User: The target is 3-hydroxybutyryl-CoA dehydrogenase: MKKVGIVGCGIMGCGIAQVCAQSGYDVIVMDTKREYLDKGLATIDKVLERSVEKERITADEKKAIQARIKGTLTLDDFKDVDYVVEAVIEDLAIKQDVFKKLDKVCPPHTILASNTSTISVINIAAATNRPDKIIGTHFSNPVPLMKVVEVINAISTTEETTNITRKFLDSIDKTMVVSKDVPGFLSNRILTPFLLNAVRMVEAGVGTKEDIDTLITQGLRHPMGPLTLLDLIGIDTVYRGAMTIYEEIKDPQYLPPTLMKQMVIAGWHGRKTGKGFYEYK

The starting minibinder is: DDDDDEDDIEEKALLLNFDLVEKMIDKYGGDPSSYIAEVNGHYDYIKSQLRKGNDDIDVDELVDL

Co-folded model of the target and the binder:
């Protein structure tokens, strides 16, 4: 594996392109307009310059990394790539169209991965004639600093595809964690019930919001407690995400408590509105 | 057009998020993937403030939440 293709040069795509080039891969990155491509490449330059200023890399190393990255306006330039990561807008129809084009252009051995955070990978894989080589690779922002990559195996994804993906992620200093292709994948399937249960404990009077948050920060060494975290993410955002999972699987642990619905209606969405479980200026 | 303004907001938010995550590593140690939900929450909050026209975001205050 020597050449990686990146589709989309937004914040995630340019970060993925950067870490691949830093690890020695030849990288081709595509976007639909020169303006988007130039902005993404300029973002990579700024992030690498931060690394030079912090003495993490030299100016010569920065130049060598950037020399491995080539921009393009066409997927036709992906005819010799070994691995593709797609990081375009989170829209199923757009991703399906991109994957259909990649399927036609890329060599038969090429694995096509999506950076999707919410779309079921089988819906993307089923749009191609290589469903065994389609996989999810959900990177975290900012990509250069975040080690964990959530890998989603569609029902059609083969063990060989997963093993090649593991080697690829290891080679770019990422830690692979594997999820089935289910709503919420791995991370939201764990996080959502944790946050909702904290709300249920407040609603039922099991403990105060302050004591629950203190237990989590002091007892479990989290950076912040769940009620503070709900206010940071947005109570409305967590409510919608939980309802999306609940509507598909009907498991009561994903049904938001009534208190959350009432807070959303009241406009108490968290820090961004000045009030959630706590009050902010 | 409005797309240019949103791209500038996302780039500024990214650079502020780099600073914030590095400060979180200094404070909490370890791999920032162990507090990924907090990282994501801060990024979204920073973007919401930039969209409101608040350009005076103090990442030290955010880390001290």
């Amino acid at each position: 594996m020597k050449k990686v293709g990146i589709v989309g040069c937004g914040i995630m795509g340019c970060g993925i392109a950067q870490v691949c080039a830093q690890s020695g891969y030849d990288v081709i990155v595509m976007d639909t307009k020169r303006e988007y491509l130039d902005k993404g490449l300029a973002t990579i330059d700024k992030v690498l310059e931060r690394s030079v200023e912090k003495e993490r890399i030299t100016a010569d190393e920065k130049k060598a990394i950037q020399a491995r990255i080539k921009g393009t306006l066409t997927l036709d330039d992906f005819k010799d790539v070994d691995y593709v990561v797609e990081a375009v807008i989170e829209d199923l129809a757009i991703k399906q169209d991109v994957f259909k084009k990649l399927d036609k252009v890329c060599p038969p051995h090429t694995i096509l991965a999506s950076n999707t955070s919410t779309i079921s990978v089988i819906n993307i894989a089923a749009a191609t004639n290589r469903p065994d080589k389609i996989i999810g690779t959900h990177f975290s922002n900012p990509v250069p600093l975040m080690k964990v990559v959530e890998v989603i195996n569609a029902i059609s994804t083969t063990e060989e595809t997963t093993n090649i993906t593991r080697k690829f992620l290891d080679s770019i200093d990422k830690t692979m964690v594997v999820s089935k292709d289910v709503p919420g994948f791995l991370s939201n399937r764990i996080l959502t019930p944790f946050l909702l249960n904290a709300v249920r404990m407040v609603e039922a009077g099991v403990g105060t919001k302050e004591d629950i948050d203190t237990l989590i920060t002091q007892g479990l060494r989290h950076p912040m407690g769940p009620l503070t975290l709900l206010d940071l993410i947005g109570i409305d955002t967590v409510y919608r995400g939980a309802m999306t999972i609940y509507e598909e699987i009907k498991d009561p642990q994903y049904l938001p408590p009534t208190l959350m619905k009432q807070m959303v209606i009241a406009g108490w969405h968290g820090r961004k509105t000045g009030k959630g479980f706590y009050e902010y200026k | 057009d409005d797309d240019d303004d949103e791209d500038d907001i996302e780039e500024k938010a990214l650079l502020l998020n780099f600073d914030l995550v590095e400060k979180m590593i200094d404070k909490y140690g370890g791999d920032p993937s162990s507090y990924i939900a907090e990282v994501n929450g801060h990024y979204d909050y920073i973007k919401s403030q930039l969209r409101k026209g608040n350009d005076d975001i103090d990442v030290d205050e955010l880390v001290d939440l």

Reply: All structures and outcomes here are computed rather than measured, so real binding may differ.

User: Is the E11P, E22D variant predicted to bind more strongly or more weakly than the starting sequence?

Reply: Far more weakly in the model, with no reliable placement on the target. Originally, binder E11 forms a salt bridge with target K46, and binder E22 with target R50, K54 and R56. Proline removes a charge and may distort the first helix, while aspartate has less reach. The start remains the parent sequence, which is replaced only when a variant improves on it.

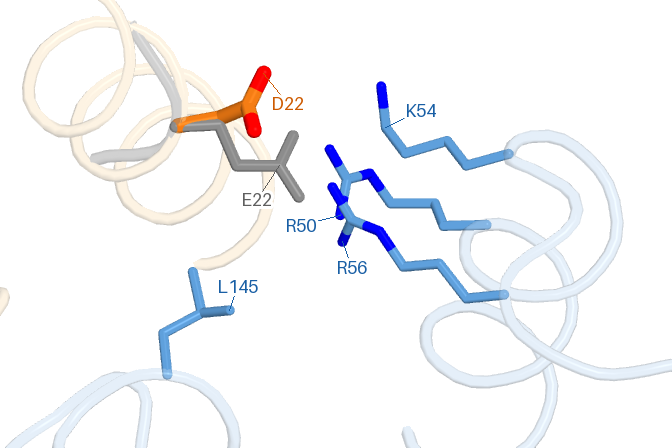
E22D is overlaid on the parent pose near target R50, K54 and R56, with the old side chain gray, the new one orange and target residues blue. Throughout, dashed lines are the polar contacts of just the one model drawn; the text follows the consensus of the predictions, so the two can differ.

User: Rank Y28F with G41I against the parent sequence: which should bind more strongly?

Reply: The parent is predicted to, by a wide margin. Its Y28, in the first helix, rests against target P223, and its G41, in the second, grazes target L232 and I233. The variant has no dependable pose. Isoleucine may crowd a tight spot, though losing the tyrosine hydroxyl could also matter.

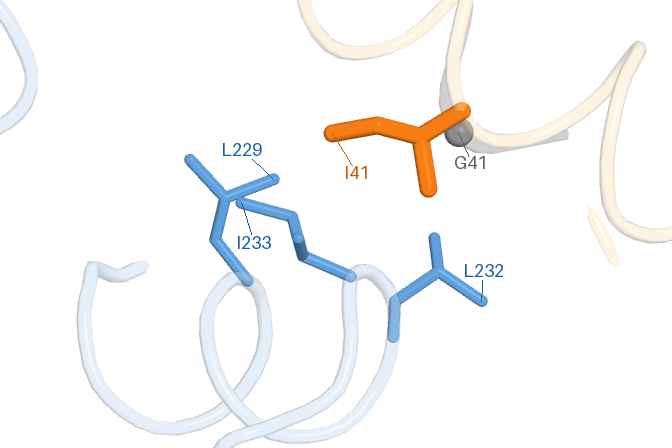
G41I is shown beside target L229, L232 and I233.

User: Do D7I and M24V make this a weaker binder?

Reply: Yes, it is predicted to be weaker. In the binder's first helix, I7 keeps the contact with target K39 and adds Y36, but V24 loses methionine's light touch on target P223. Binder Y45 also loses its hydrogen bond to target R271. Those losses may outweigh the added packing.

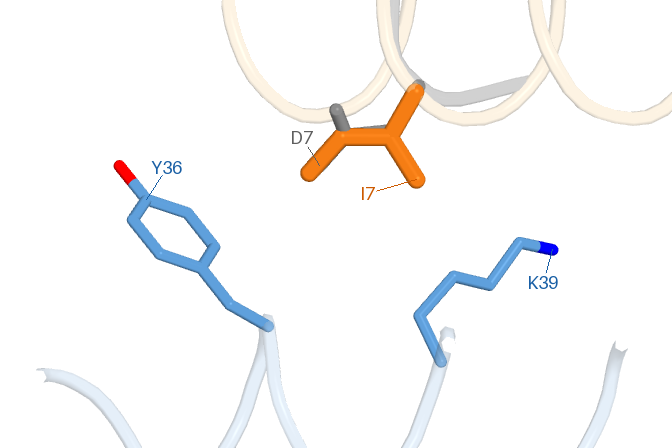
D7I is shown with target Y36 and K39.

User: Could E38F with L62E weaken the interaction?

Reply: Yes, the model suggests it does. In the binder's second helix, E38 lies against target P223 and M224, whereas F38 keeps only M224, so the ring may fit less well. In the third helix, E62 turns a glancing contact with target R271 into a salt bridge, yet the pair still falls short.

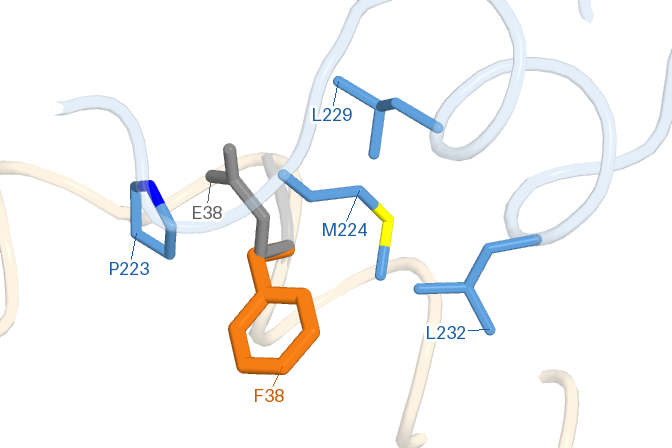
E38F appears beside target P223 and M224.

User: Is the L14E, E22D variant a stronger or weaker binder than the parent sequence?

Reply: Weaker, as modelled. Binder L14, in the first helix, sits against target I11 and P142; E14 gains a hydrogen bond to target N141 but loses P142, and its charge may suit this nonpolar patch poorly. Binder D22 still pairs with target K54 and R56 but no longer with R50, consistent with its shorter reach.

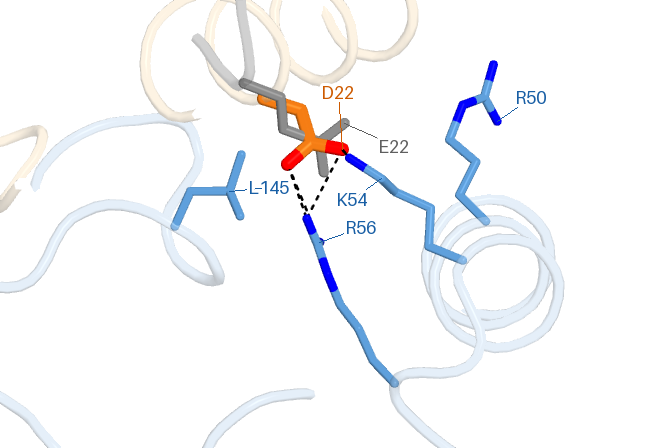
E22D is shown with target R50, K54 and R56.

User: How does L14I with E22K rank against the parent sequence?

Reply: The parent is expected to bind far more strongly. The variant cannot be placed reliably, but binder K22 would bring a positive charge to target R50, K54 and R56, plausibly replacing attraction with repulsion. Isoleucine's different branching could also disturb the fit against target I11 and P142.

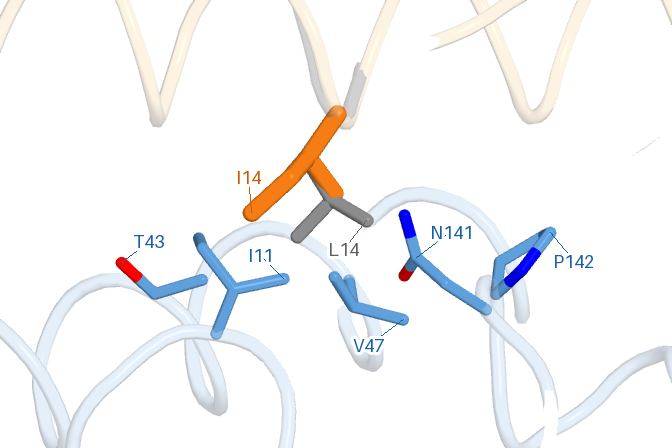
L14I is overlaid on the parent pose near target I11, N141 and P142.

User: Do I36L and L65Y make the binder weaker?

Reply: No, predicted binding is about unchanged, and the parent stays. In the binder's second helix, L36 only brushes target S140 and M146, where isoleucine sits closely. At the binder's end, Y65 exchanges leucine's contact with target R271 for P223 and M224. Gains and losses may roughly cancel.

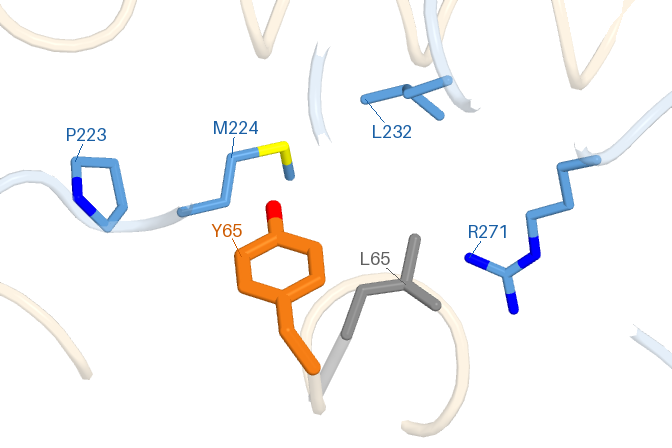
L65Y appears with target P223, M224 and R271.

User: Could E22I with H42N weaken the interaction?

Reply: Yes, a large loss is predicted, with no trustworthy pose. Isoleucine cannot make the salt bridges of binder E22, and in the second helix asparagine offers less surface than binder H42 to target L232. Either change could contribute.

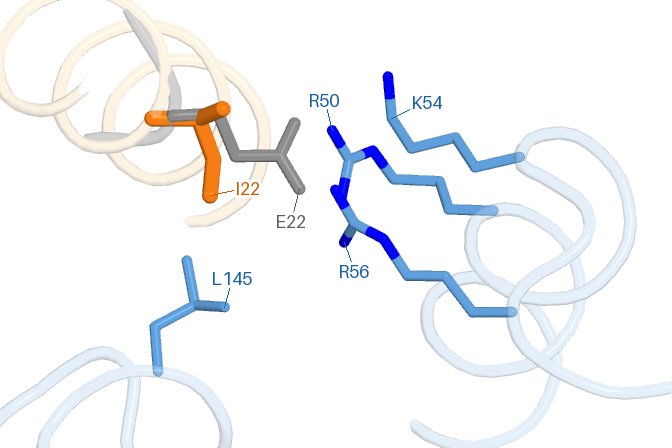
E22I is laid onto the parent pose beside target R50, K54 and R56.

User: Is the A37S, Y45V variant stronger or weaker than the parent sequence?

Reply: Neither; it is modelled as about on par and is not kept. In the second helix, binder S37 retains alanine's contact with target L229 but loses L191. Binder V45 touches only target R271, giving up tyrosine's hydrogen bond there and its packing with L232 and K272. The contacts do not explain why this costs so little.

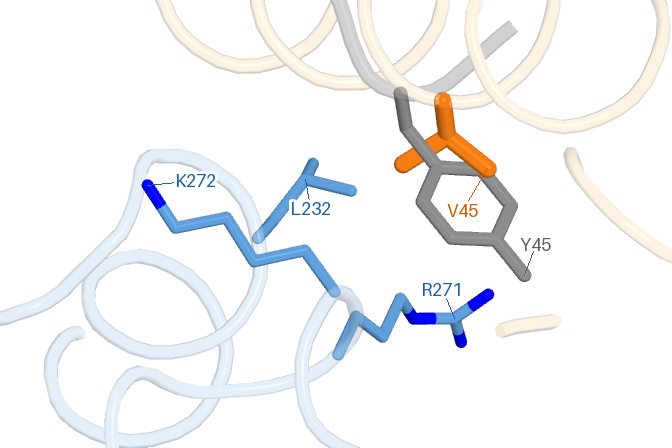
Y45V is shown with target L232, R271 and K272.

User: Which binds more strongly, the Y35V, K52D variant or the parent sequence?

Reply: The parent, according to the prediction. Both changes lie in the binder's second helix. V35 still meets target P223, but D52 loses lysine's hydrogen bond to the backbone of target K272. That loss may matter, as may the low tendency of valine and aspartate to form helices.

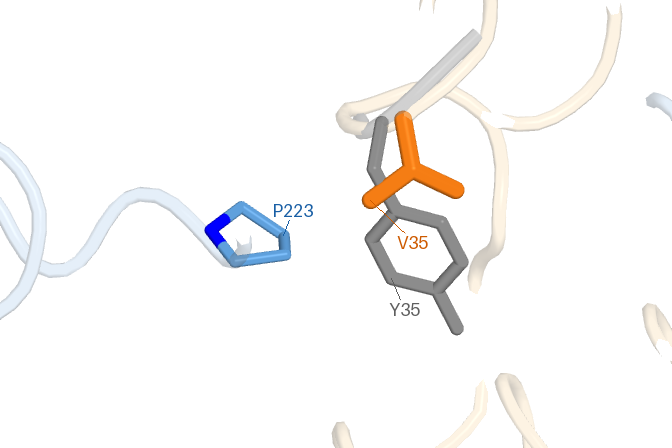
Y35V appears next to target P223.

User: Do E10R and M24D make this a weaker binder?

Reply: Yes, far weaker in the model, which finds no convincing pose. In the parent, E10 lies against target I11 and M24 lightly touches target P223. Arginine reverses a charge and adds bulk, while aspartate puts a charge beside a nonpolar ring. Either might disrupt how the first helix sits.

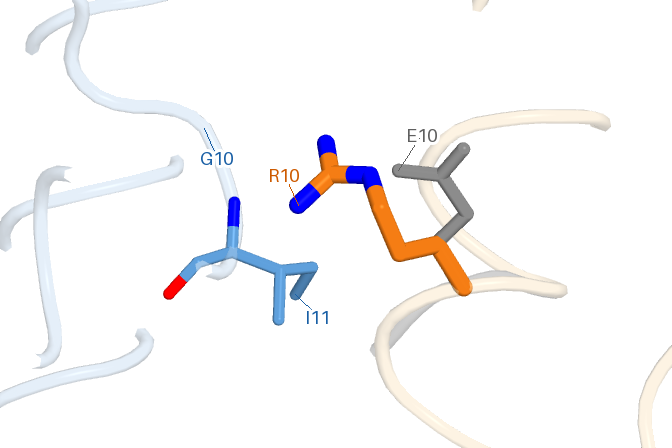
E10R is overlaid on the parent pose near target G10 and I11.

User: Could D7L with E38K weaken the interaction?

Reply: Yes, weaker binding is expected. Binder L7 adds target Y36 to the existing K39 contact. Binder K38 keeps the packing with target P223 and M224 and adds a hydrogen bond to the P223 backbone. These gains leave the decline unexplained.

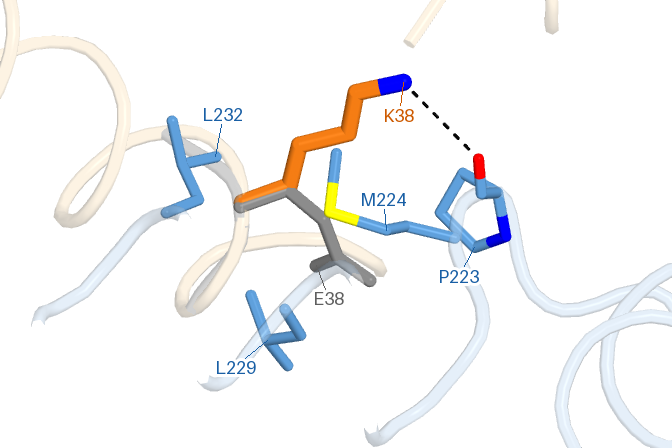
E38K is shown beside target P223 and M224.

User: Is the D7E, V21P variant a stronger or weaker binder than the parent sequence?

Reply: Much weaker by prediction, with its placement uncertain. D7E preserves the negative charge near target K39. V21P seems the likelier cause, since it puts proline within the first helix, where valine nestles against target P142 and L145, but the two effects are not separated.

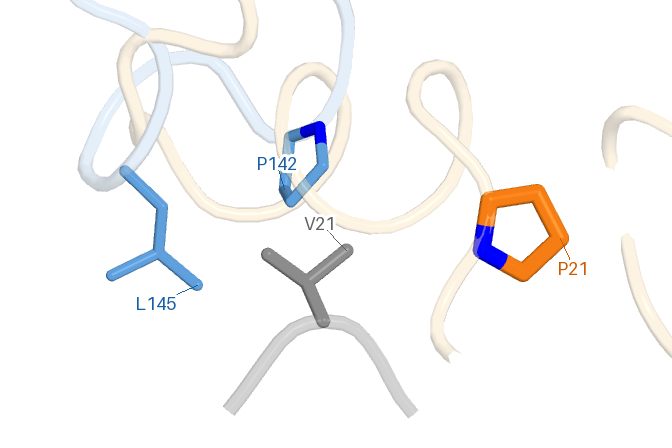
V21P is laid onto the parent pose beside target P142 and L145.

User: Rank L14S with F18M against the parent sequence: which binds more strongly?

Reply: The parent has the stronger computed binding. Binder S14 keeps target I11 but loses P142. One helical turn along, M18 keeps phenylalanine's contacts with target V47, P142 and L145 but loses R50 and P144. Together they may cover this largely nonpolar surface too thinly.

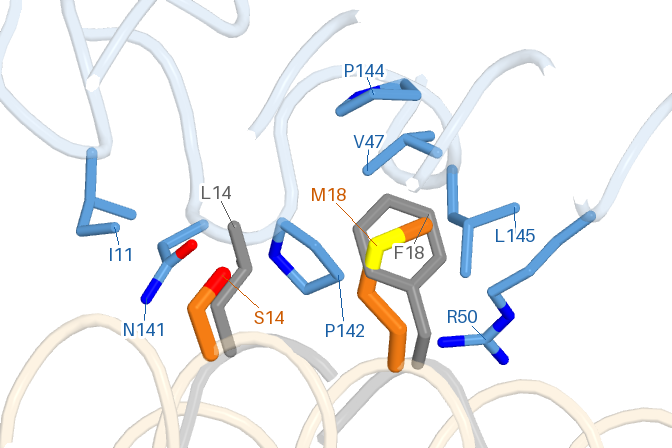
F18M and L14S appear with target I11, V47, P142 and L145.

User: Do N40Y and H42F make this a weaker binder?

Reply: Yes, it is predicted to be far weaker, and no reliable pose emerges. In the parent's second helix, N40 only skims target N141, while H42 rests on target L232. A bulky tyrosine may find too little room near N141, and phenylalanine removes histidine's polar ring atoms. This variant alone cannot show which change is responsible.

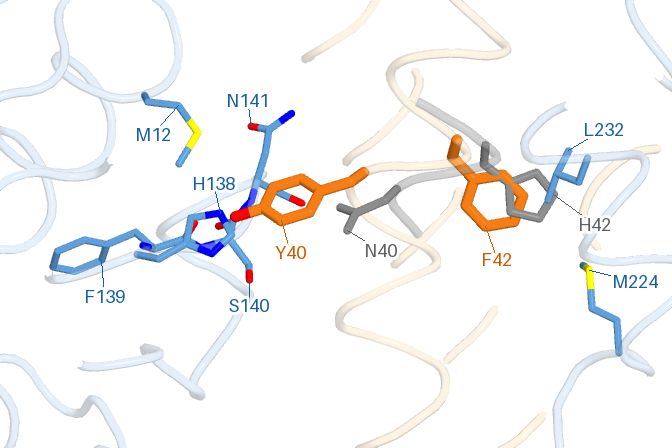
H42F and N40Y are overlaid on the parent pose near target S140, N141, M224 and L232.

User: Could D7M with F18I weaken the interaction?

Reply: Unlikely; the variant is predicted to bind more strongly, and it becomes the parent sequence. Binder M7 reaches target E35 and Y36 as well as K39, which aspartate already touches. Binder I18 holds target V47, P142 and L145 while releasing R50 and P144, so an aromatic ring seems unnecessary there. Elsewhere, binder D3 gains a hydrogen bond to target Y36, binder E11 meets target T43, and binder M24 closes onto target P223. The first helix may settle more snugly, though neither change can take the credit alone.

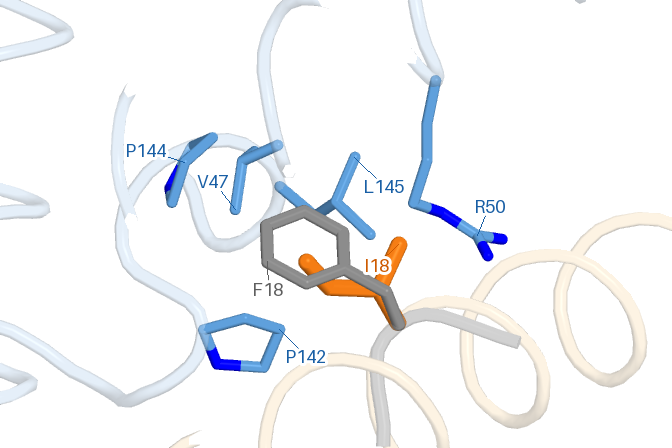
F18I is shown with target V47, R50, P142, P144 and L145.

User: Is the S33D, H42F variant a stronger or weaker binder than this new parent sequence?

Reply: Stronger, as modelled, so both changes are carried forward. Near the start of the second helix, binder D33 keeps serine's hydrogen bonds to the backbone of target K147 and V148, and extends its packing from V148 to M146 and K147. Its negative charge may suit those backbone groups and the nearby lysine. Binder F42 keeps histidine's contact with target L232 and adds M224, plausibly a better match for that nonpolar pair. A few first-helix contacts slip, including binder V21 with target P142.

The two contributions are not separated. However, H42F is tolerated here, which points to N40Y as the likelier problem in the earlier pairing, although the parent differs too.

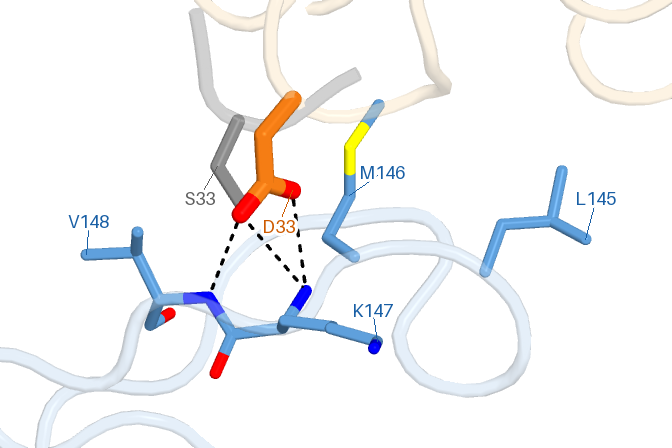
S33D appears beside target L145, M146, K147 and V148.

User: Which design is best overall?

Reply: The one carrying D7M, F18I, S33D and H42F. It is predicted to bind far more strongly than the start, with a confidently modelled interface.

Its sequence is: DDDDDEMDIEEKALLLNIDLVEKMIDKYGGDPDSYIAEVNGFYDYIKSQLRKGNDDIDVDELVDL

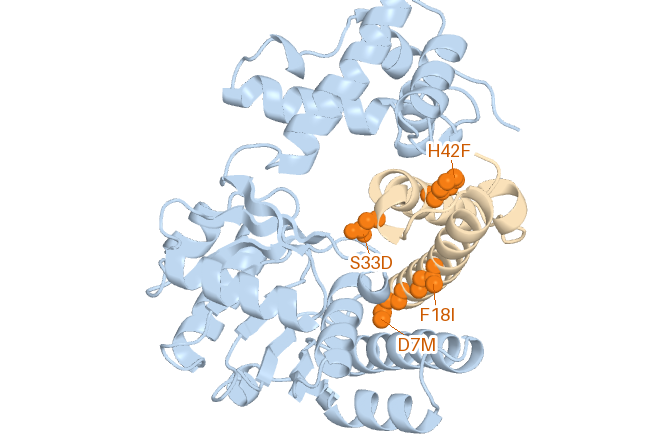
The whole final complex is shown with the target pale blue, the binder pale orange and the side chains that differ from the start as orange spheres.

User: What does this target want from a binder?

Reply: Along the first helix, the predictions favor acidic side chains facing the target's basic residues: binder D8 and E11 with target K39, E11 also with K46, D19 with R50, and E22 with K54 and R56. Beside them, they favor nonpolar side chains, with binder L14, I18 and V21 covering target V47, P142 and L145, and binder M7 against target Y36 and K39.

Along the second helix, they favor a small hydrogen-bonding residue at binder position 33 for the backbone of target K147 and V148, and a nonpolar ring at 42 against target M224 and L232. Binder Y35, E38 and K52 seem worth keeping, while positions 36, 37, 45 and 65 tolerate the changes tried.

The predictions disfavor variants with proline inside the first helix, a shortened, neutral or positive side chain at binder position 22, polar residues at 14, or added bulk at 40 or 41, as well as the E10R, M24D pair. Because every change is made alongside another, these preferences remain inferences about individual positions.